User: The target is Orphan protein.

Target sequence: MSYPKIIIYNEEIEIAHQQSDVDCFLYGISEHEQKNVRVLEESGTYHTLLGKACQPLSADELGVYVKHYLANEGQCCLSKIQQLSPQQAFDLLAIN

Starting binder: GPRELTPEEKRRRDIYRSARNWARRLKRAKAQGGSLRDFVDMLEEKSRNKDFLYIFKKELEERGVDPDAPEAVDIAIEVLEELSERYRPPPQ

Predicted starting complex, target first:
């Protein structure tokens, strides 16, 4: 069990520092839809909640989702976020 | 670069973040028929933001919400949206 990790469902993205953060993120996601949740590890690997390898987000997609997250936080000057590597996503989401 | 937030600014941001996130999550859960009672029990168990939890429960109490009423989840979503607007940080 390694933390932090990034949890992704549709366009929702959050950093999780412990299991309770994951549990909170999953609240209201049906059992069927939880199959569509992706977990991004600090190593850059993607897996499902059950630990099976899954399709990574592209750098463009990761950039879009992180940009949406930061916009909701009230941050401006987000035009520089276009493509993100996994490490860049961790850096941006952790600087809260 | 961006300036470091004060402890009070961090506290307000964390309340804003919780309110916004829980409004989104509760809207998802509404389609599945969960009660406000179950939601509050889950928050008490899982939420790490004690200030948010206190403020949210106080707002529900002030409105006299019956946690088992059919409209309770809608009222809770409204409270969460109002809290998120109240605590929204100014643009940086």
């Amino acid at each position: 069990m390694s933390y932090p990790k990034i949890i992704i469902y549709n366009e929702e993205i959050e950093i999780a520092h412990q299991q309770s953060d994951v549990d909170c993120f999953l609240y209201g996601i049906s059992e069927h839809e939880q199959k569509n949740v992706r977990v991004l590890e600090e190593s850059g690997t993607y897996h499902t909640l059950l630990g099976k390898a899954c399709q990574p987000l592209s750098a463009d997609e990761l950039g879009v989702y992180v940009k949406h997250y930061l916009a909701n936080e009230g941050q401006c000057c987000l035009s520089k976020i276009q493509q993100l590597s996994p490490q860049q996503a961790f850096d941006l989401l952790a600087i809260n | 670069g961006p300036r470091e937030l004060t402890p009070e600014e961090k506290r307000r941001r964390d309340i804003y973040r919780s309110a916004r996130n829980w409004a989104r999550r509760l809207k998802r859960a509404k389609a599945q028929g969960g009660s406000l009672r179950d939601f509050v029990d889950m928050l008490e168990e899982k939420s790490r933001n004690k200030d948010f939890l206190y403020i949210f429960k106080k707002e529900l109490e002030e409105r006299g919400v019956d946690p088992d009423a059919p409209e309770a989840v809608d009222i809770a979503i409204e409270v969460l949206e109002e809290l998120s607007e109240r605590y929204r940080p100014p643009p940086q």

Advisor: All structures and outcomes here are computed predictions, and real binding may differ.

User: Where does R25L/Q32R/Q92A stand against the starting design in predicted binding?

Advisor: Far behind, with no reliable placement on the target. In the starting binder's first helix, Arg25 forms a salt bridge with target Glu14 and hydrogen-bonds to target Cys24's backbone; leucine can do neither. Binder Gln32 bonds to target Gly28's backbone, while terminal Gln92 only grazes the target. Losing Arg25 is a plausible cause, though not isolated.

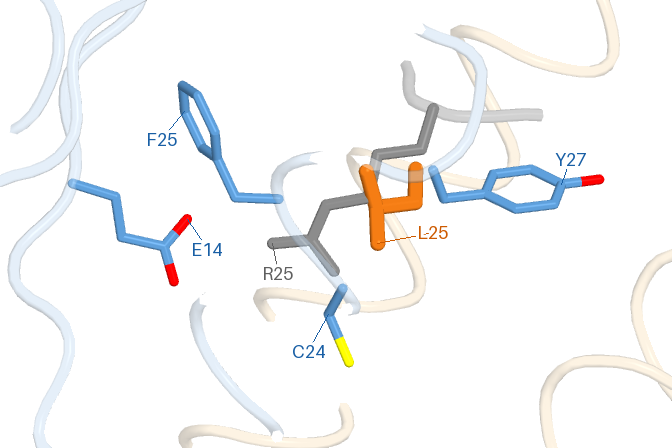
R25L beside target Glu14, Cys24 and Tyr27, with the old side chain gray, the new orange and the target blue. Throughout, dashed lines are the polar contacts of just the one model drawn; the text follows the consensus of the predictions, so the two can differ.

User: Does R20L/R48Q/Q92W raise, lower or preserve predicted binding?

Advisor: It lowers it. Binder Leu20 still rests against target Asn72 but loses arginine's backbone hydrogen bond there and its salt bridge to target Glu73. In a binder loop, Gln48 trades a salt bridge with target Asp21 for hydrogen bonds to target Gln18 and Ser20. Binder Trp92 adds little. Neutral contacts seem poor substitutes for charge pairs.

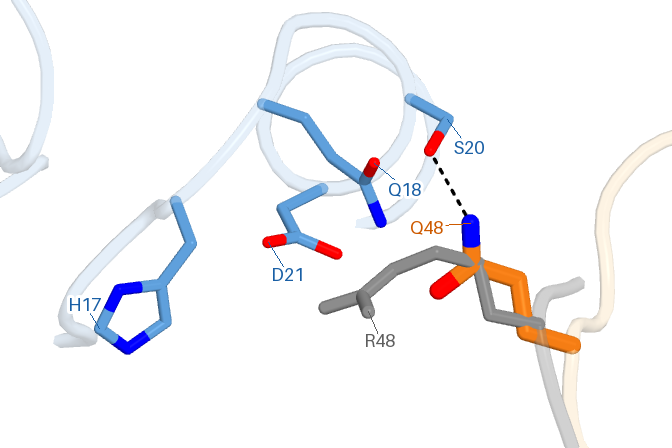
R48Q with target Gln18, Ser20 and Asp21.

User: Is R13M/F39Y/R48L likely to harm binding?

Advisor: Yes, severely, and the model finds no convincing complex. The binder gives up Arg13's hydrogen bond to target Asn96's backbone and Arg48's pairing with target Asp21. It also adds a hydroxyl to second-helix Phe39, which lay against target Tyr27. Their separate effects are unknown.

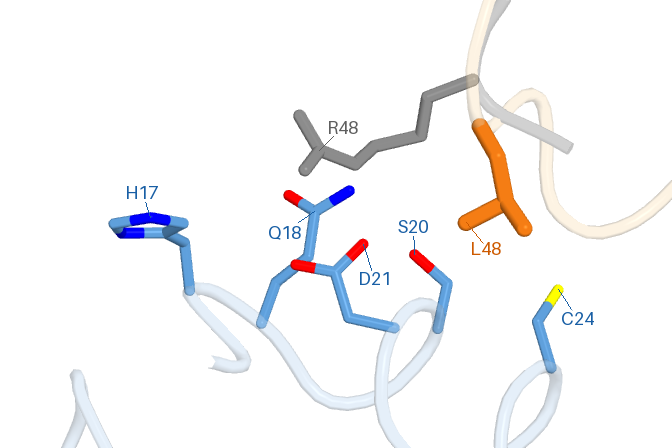
R48L with target Gln18 and Asp21.

User: In the model, does R13L/R17Y/R24E tighten or loosen the complex?

Advisor: It loosens it greatly, leaving no dependable pose. Binder Arg17 paired with target Glu73, and binder Arg24 with target Glu12 and Glu14. Tyrosine removes a charge, glutamate probably brings repulsion, and leucine cannot keep binder Arg13's hydrogen bond.

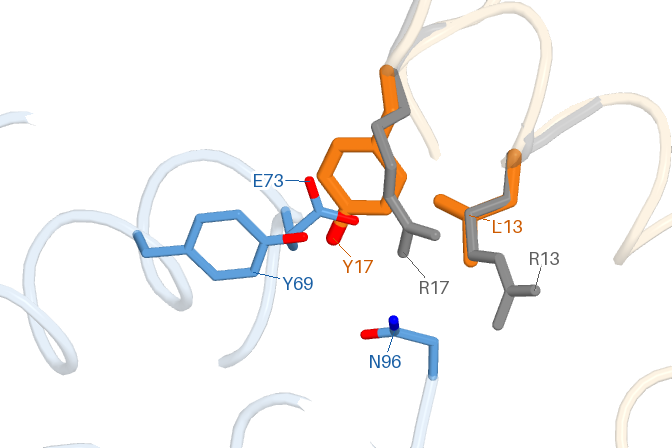
R17Y/R13L overlaid near target Tyr69, Glu73 and Asn96.

User: What would you anticipate for binding with R24H/R28F/K46R?

Advisor: A large predicted decline, with the binder docking differently. Its Arg24 and Arg28 both paired with target Glu12, and its Lys46 with target Asp23. Now binder His24 meets target His17, Phe28 meets target Ile95, and Arg46 bonds to target Gln75. These new contacts apparently fail to compensate.

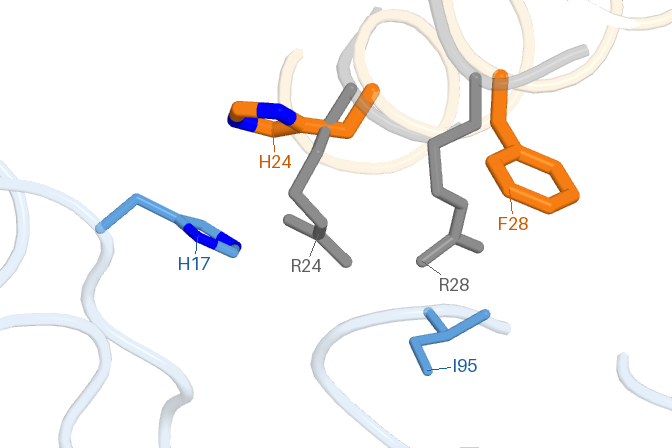
R28F/R24H overlaid near target His17 and Ile95.

User: Does R13E/R20H/R28N make the modelled association less stable?

Advisor: Yes, much less, and no arrangement is trustworthy. The binder's first helix loses arginines that reached target Asn96, Glu73 and Glu12. Draining positive charge opposite an acidic surface may explain it, without implicating any single position.

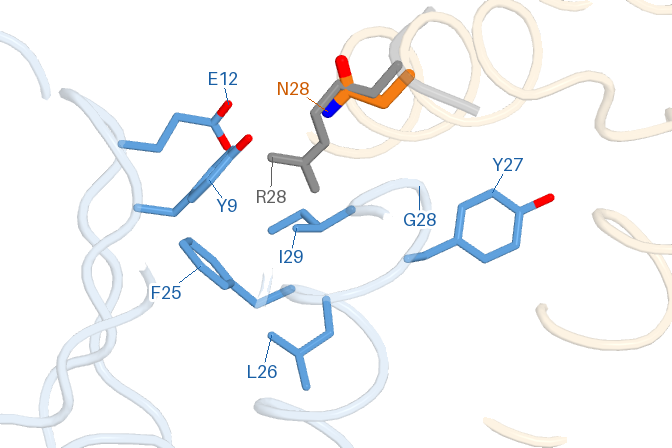
R28N overlaid near target Glu12, Phe25 and Tyr27.

User: How does R17Q/S47I/P89H compare with the current lead, still the starting design?

Advisor: It is predicted to fall behind. Binder Gln17 hydrogen-bonds to target Glu73 but lacks arginine's salt bridge and its contact with target Asn96. Binder loop positions 47 and 89 contribute little before or after, so the lost charge is the likeliest cause.

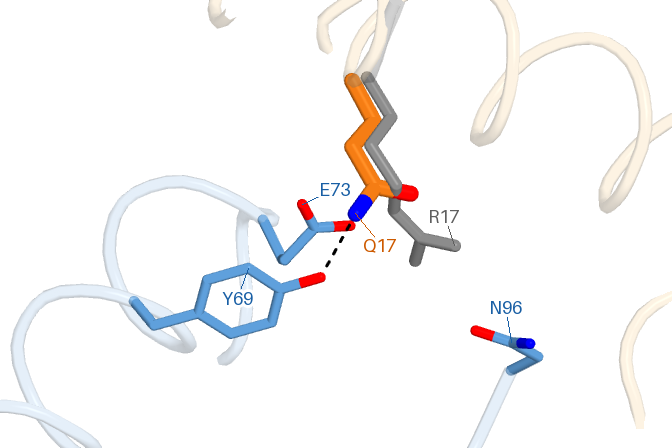
R17Q with target Tyr69, Glu73 and Asn96.

User: Is R25Y/S35N/I75E expected to raise, lower or preserve binding?

Advisor: To lower it sharply, with no credible docking. Binder Ser35 and Ile75 had no lasting target contact, which points toward binder Arg25: tyrosine cannot replace its charge opposite target Glu14. The other replacements could still affect the fold.

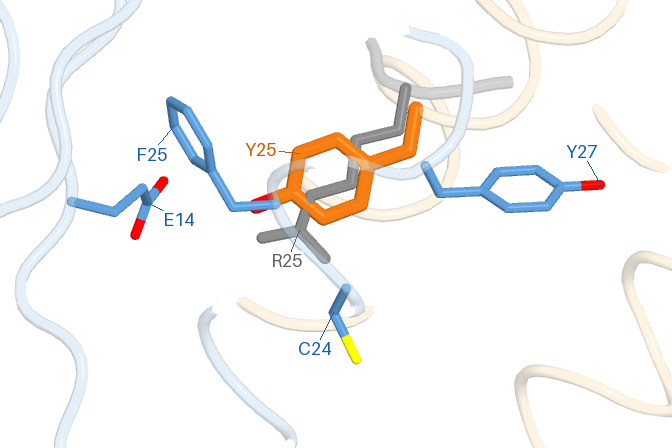
R25Y with target Glu14, Cys24 and Tyr27.

User: Is R25E/L26I/Q92L likely to be harmful?

Advisor: Yes, it is predicted to bind far worse, in another orientation. Binder Glu25 would face target Glu14 and probably repel it; instead it ends up brushing target Ile95. Binder Ile26 loses a faint contact with target Tyr27, while binder Leu92 settles against target Leu26 and Tyr27.

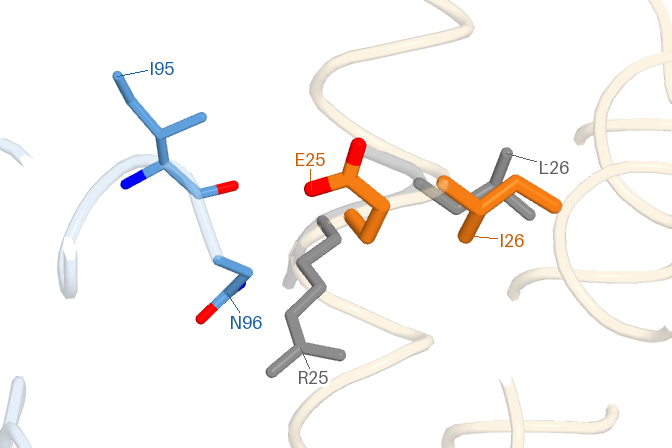
R25E/L26I overlaid near target Ile95 and Asn96.

User: Does R13A/R48Q/P91V tighten or loosen the computed complex?

Advisor: It loosens it drastically, and the placement becomes uncertain. The binder loses Arg13's bond to target Asn96 and Arg48's pairing with target Asp21; its Pro91 was marginal. An earlier design kept its pose with R48Q, so the other replacements probably contribute.

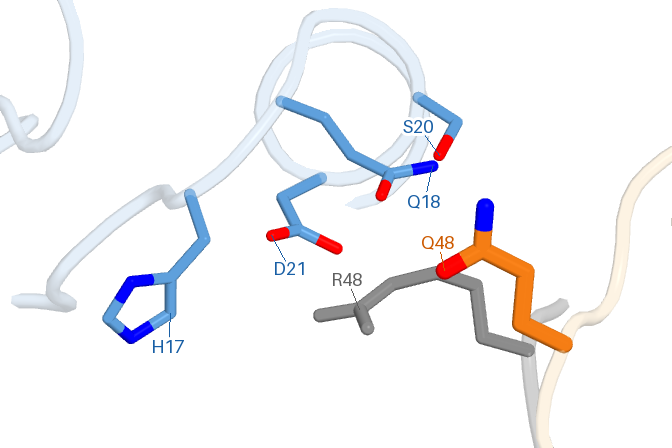
R48Q overlaid near target Gln18, Ser20 and Asp21.

User: What outcome would you expect from Y16H/M42F/S47L?

Advisor: An improvement in predicted binding, making this the current lead. In the binder's second helix, Met42 touched target Tyr27, whereas Phe42 lies against target Asp23, Cys24 and Tyr27. The broad ring plausibly fills this patch better, though it is not tested alone. Binder His16 drops tyrosine's bond to target Asn72, binder Arg20 stops packing there, and binder Leu47 makes no lasting contact.

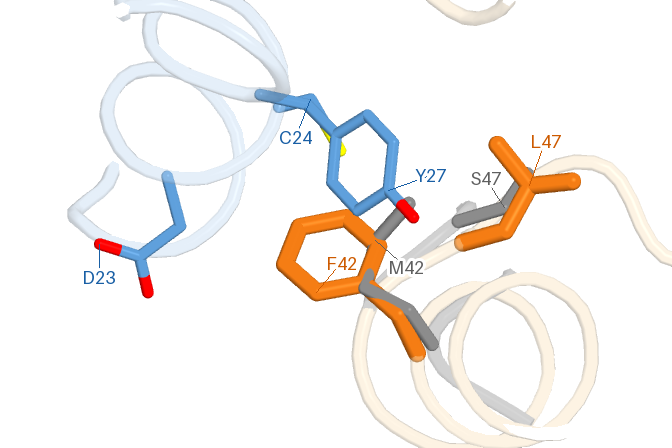
M42F/S47L with target Asp23, Cys24 and Tyr27.

User: Does N21R/W22N/R28G make the predicted association less stable?

Advisor: No, more stable, and this becomes the current lead. Binder Asn21 only grazed target Glu73, but Arg21 forms a salt bridge with target Glu14 and a hydrogen bond with target Tyr69. The binder sheds Trp22's packing on target Cys24 and Tyr27, and Arg28's salt bridge and backbone bonds, so neither is indispensable here.

Meanwhile binder Arg25 gains contact with target Tyr27, binder Arg17 bonds to target Asn96's backbone, and binder Arg20 packs against target Asn72 again. Better-placed charge and less bulk may help the helix settle, but the credit belongs to the set.

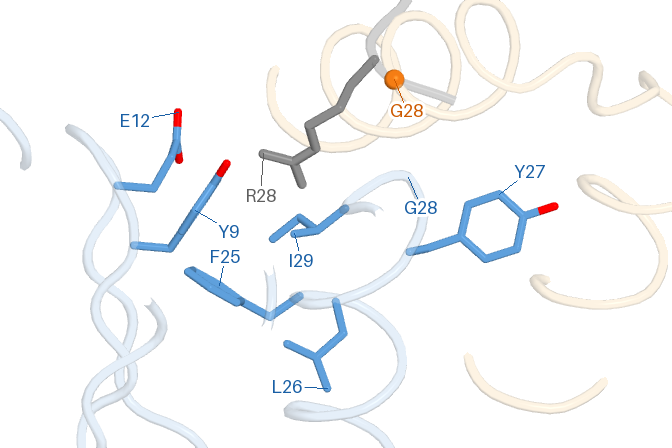
R28G with target Glu12, Tyr27 and Gly28.

User: Where does R13Y/Q32I/F42A stand relative to the current lead?

Advisor: Far behind in the predictions, without a well-defined complex. Alanine removes binder Phe42's ring from the patch around target Tyr27, and isoleucine cannot reproduce binder Gln32's bond to target Gly28. Either could matter, as could the charge of binder Arg13, though it now only skims the target.

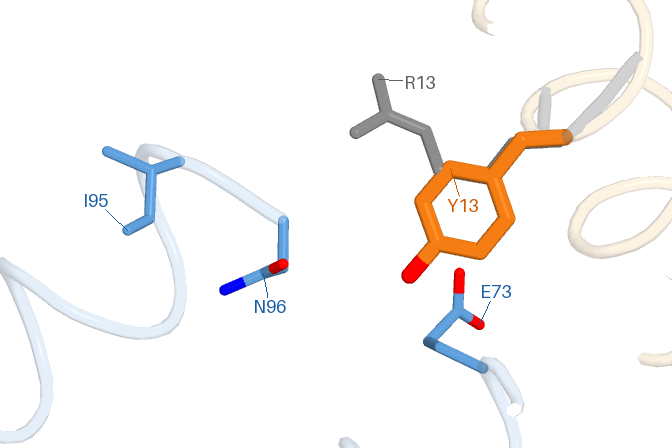
R13Y overlaid near target Glu73, Ile95 and Asn96.

User: Does R17F/R24Y/A29N raise, lower or preserve modelled binding?

Advisor: It lowers it greatly, and the binder shifts position. Its Phe17 leaves target Glu73 for Glu14, Cys24 and Phe25, and its Tyr24 leaves target Glu12 and Glu14 for His17 and Ile95. Binder Asn29 loses alanine's contact with target Tyr27. Aromatic rings seem unable to anchor the helix as the arginines did.

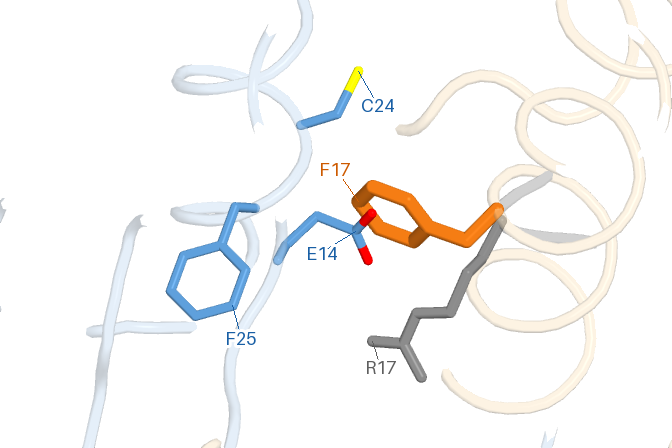
R17F overlaid near target Glu14, Cys24 and Phe25.

User: Is R20I/R24F/F39L likely to hurt binding?

Advisor: Yes, a large loss is predicted. Binder Ile20 and Phe24 forfeit salt bridges to target Glu73, Glu12 and Glu14. Binder Arg21 also loses its bond to target Tyr69, and binder Arg25 its pairing with target Glu14. Binder Leu39 keeps phenylalanine's packing and backbone bond with target Tyr27, so the missing arginines look more responsible.

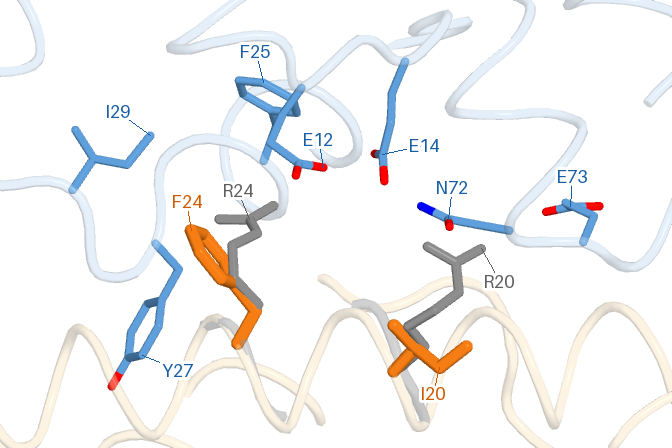
R24F/R20I with target Glu12, Glu14, Asn72 and Glu73.

User: In the model, does R13Y/R20M/R48E tighten or loosen the complex?

Advisor: It loosens it considerably. Binder Glu48 bonds to target Gln18 but puts negative charge beside target Asp21, arginine's former partner. Binder Met20 touches target Asn72 without pairing with Glu73, and binder Asp14 now lies near that glutamate. Binder Tyr13 packs against target Glu73 and Gly74, and the binder's N-terminus gains hydrogen bonds, but its Arg17, Arg21 and Arg24 lose contacts. Repulsion and lost pairing probably outweigh the gains.

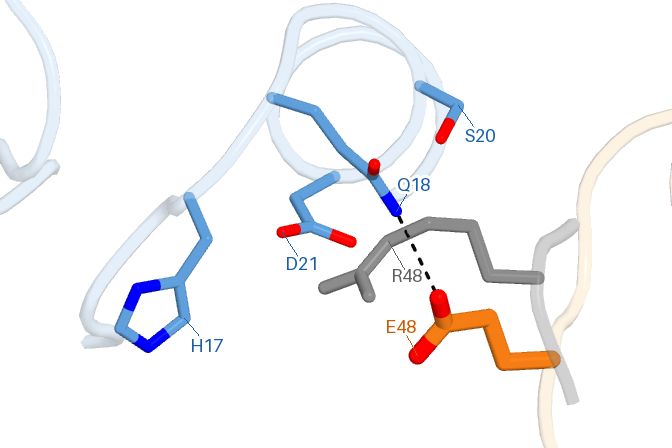
R48E with target Gln18, Ser20 and Asp21.

User: Which design is best overall, and what does this target want?

Advisor: The best carries Y16H/M42F/S47L and N21R/W22N/R28G, and is predicted to bind far better than the start, with a confidently modelled interface.

Final binder: GPRELTPEEKRRRDIHRSARRNARRLKGAKAQGGSLRDFVDFLEEKLRNKDFLYIFKKELEERGVDPDAPEAVDIAIEVLEELSERYRPPPQ

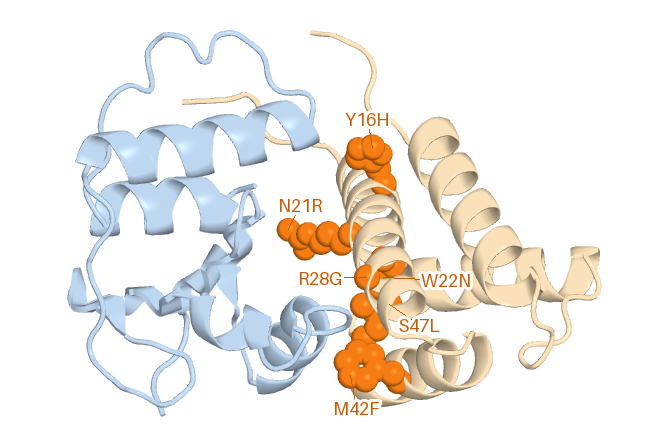
The final complex, with the target pale blue, the binder pale orange and the changed side chains as orange spheres.

The predictions favor long, positively charged side chains facing the target's acids. On the binder's first helix, Arg17 and Arg20 meet target Glu73, while Arg21, Arg24 and Arg25 cover the target's strand residues Glu12 and Glu14. Binder Lys46 and Arg48 pair with target Asp23 and Asp21.

They also favor nonpolar packing around target Tyr27, from the binder's small Ala29 and aromatic Phe39 and Phe42, with binder Gln32 bonding to the neighboring target backbone. Binder positions 22 and 28 can be smaller, at least alongside Arg21.

They disfavor neutral or acidic replacements at binder positions 17, 20, 24, 25 and 48. Every design replacing binder Arg13 also fares much worse, which its sparse contacts do not explain. Since replacements always come in groups, these preferences are inferred from recurring patterns.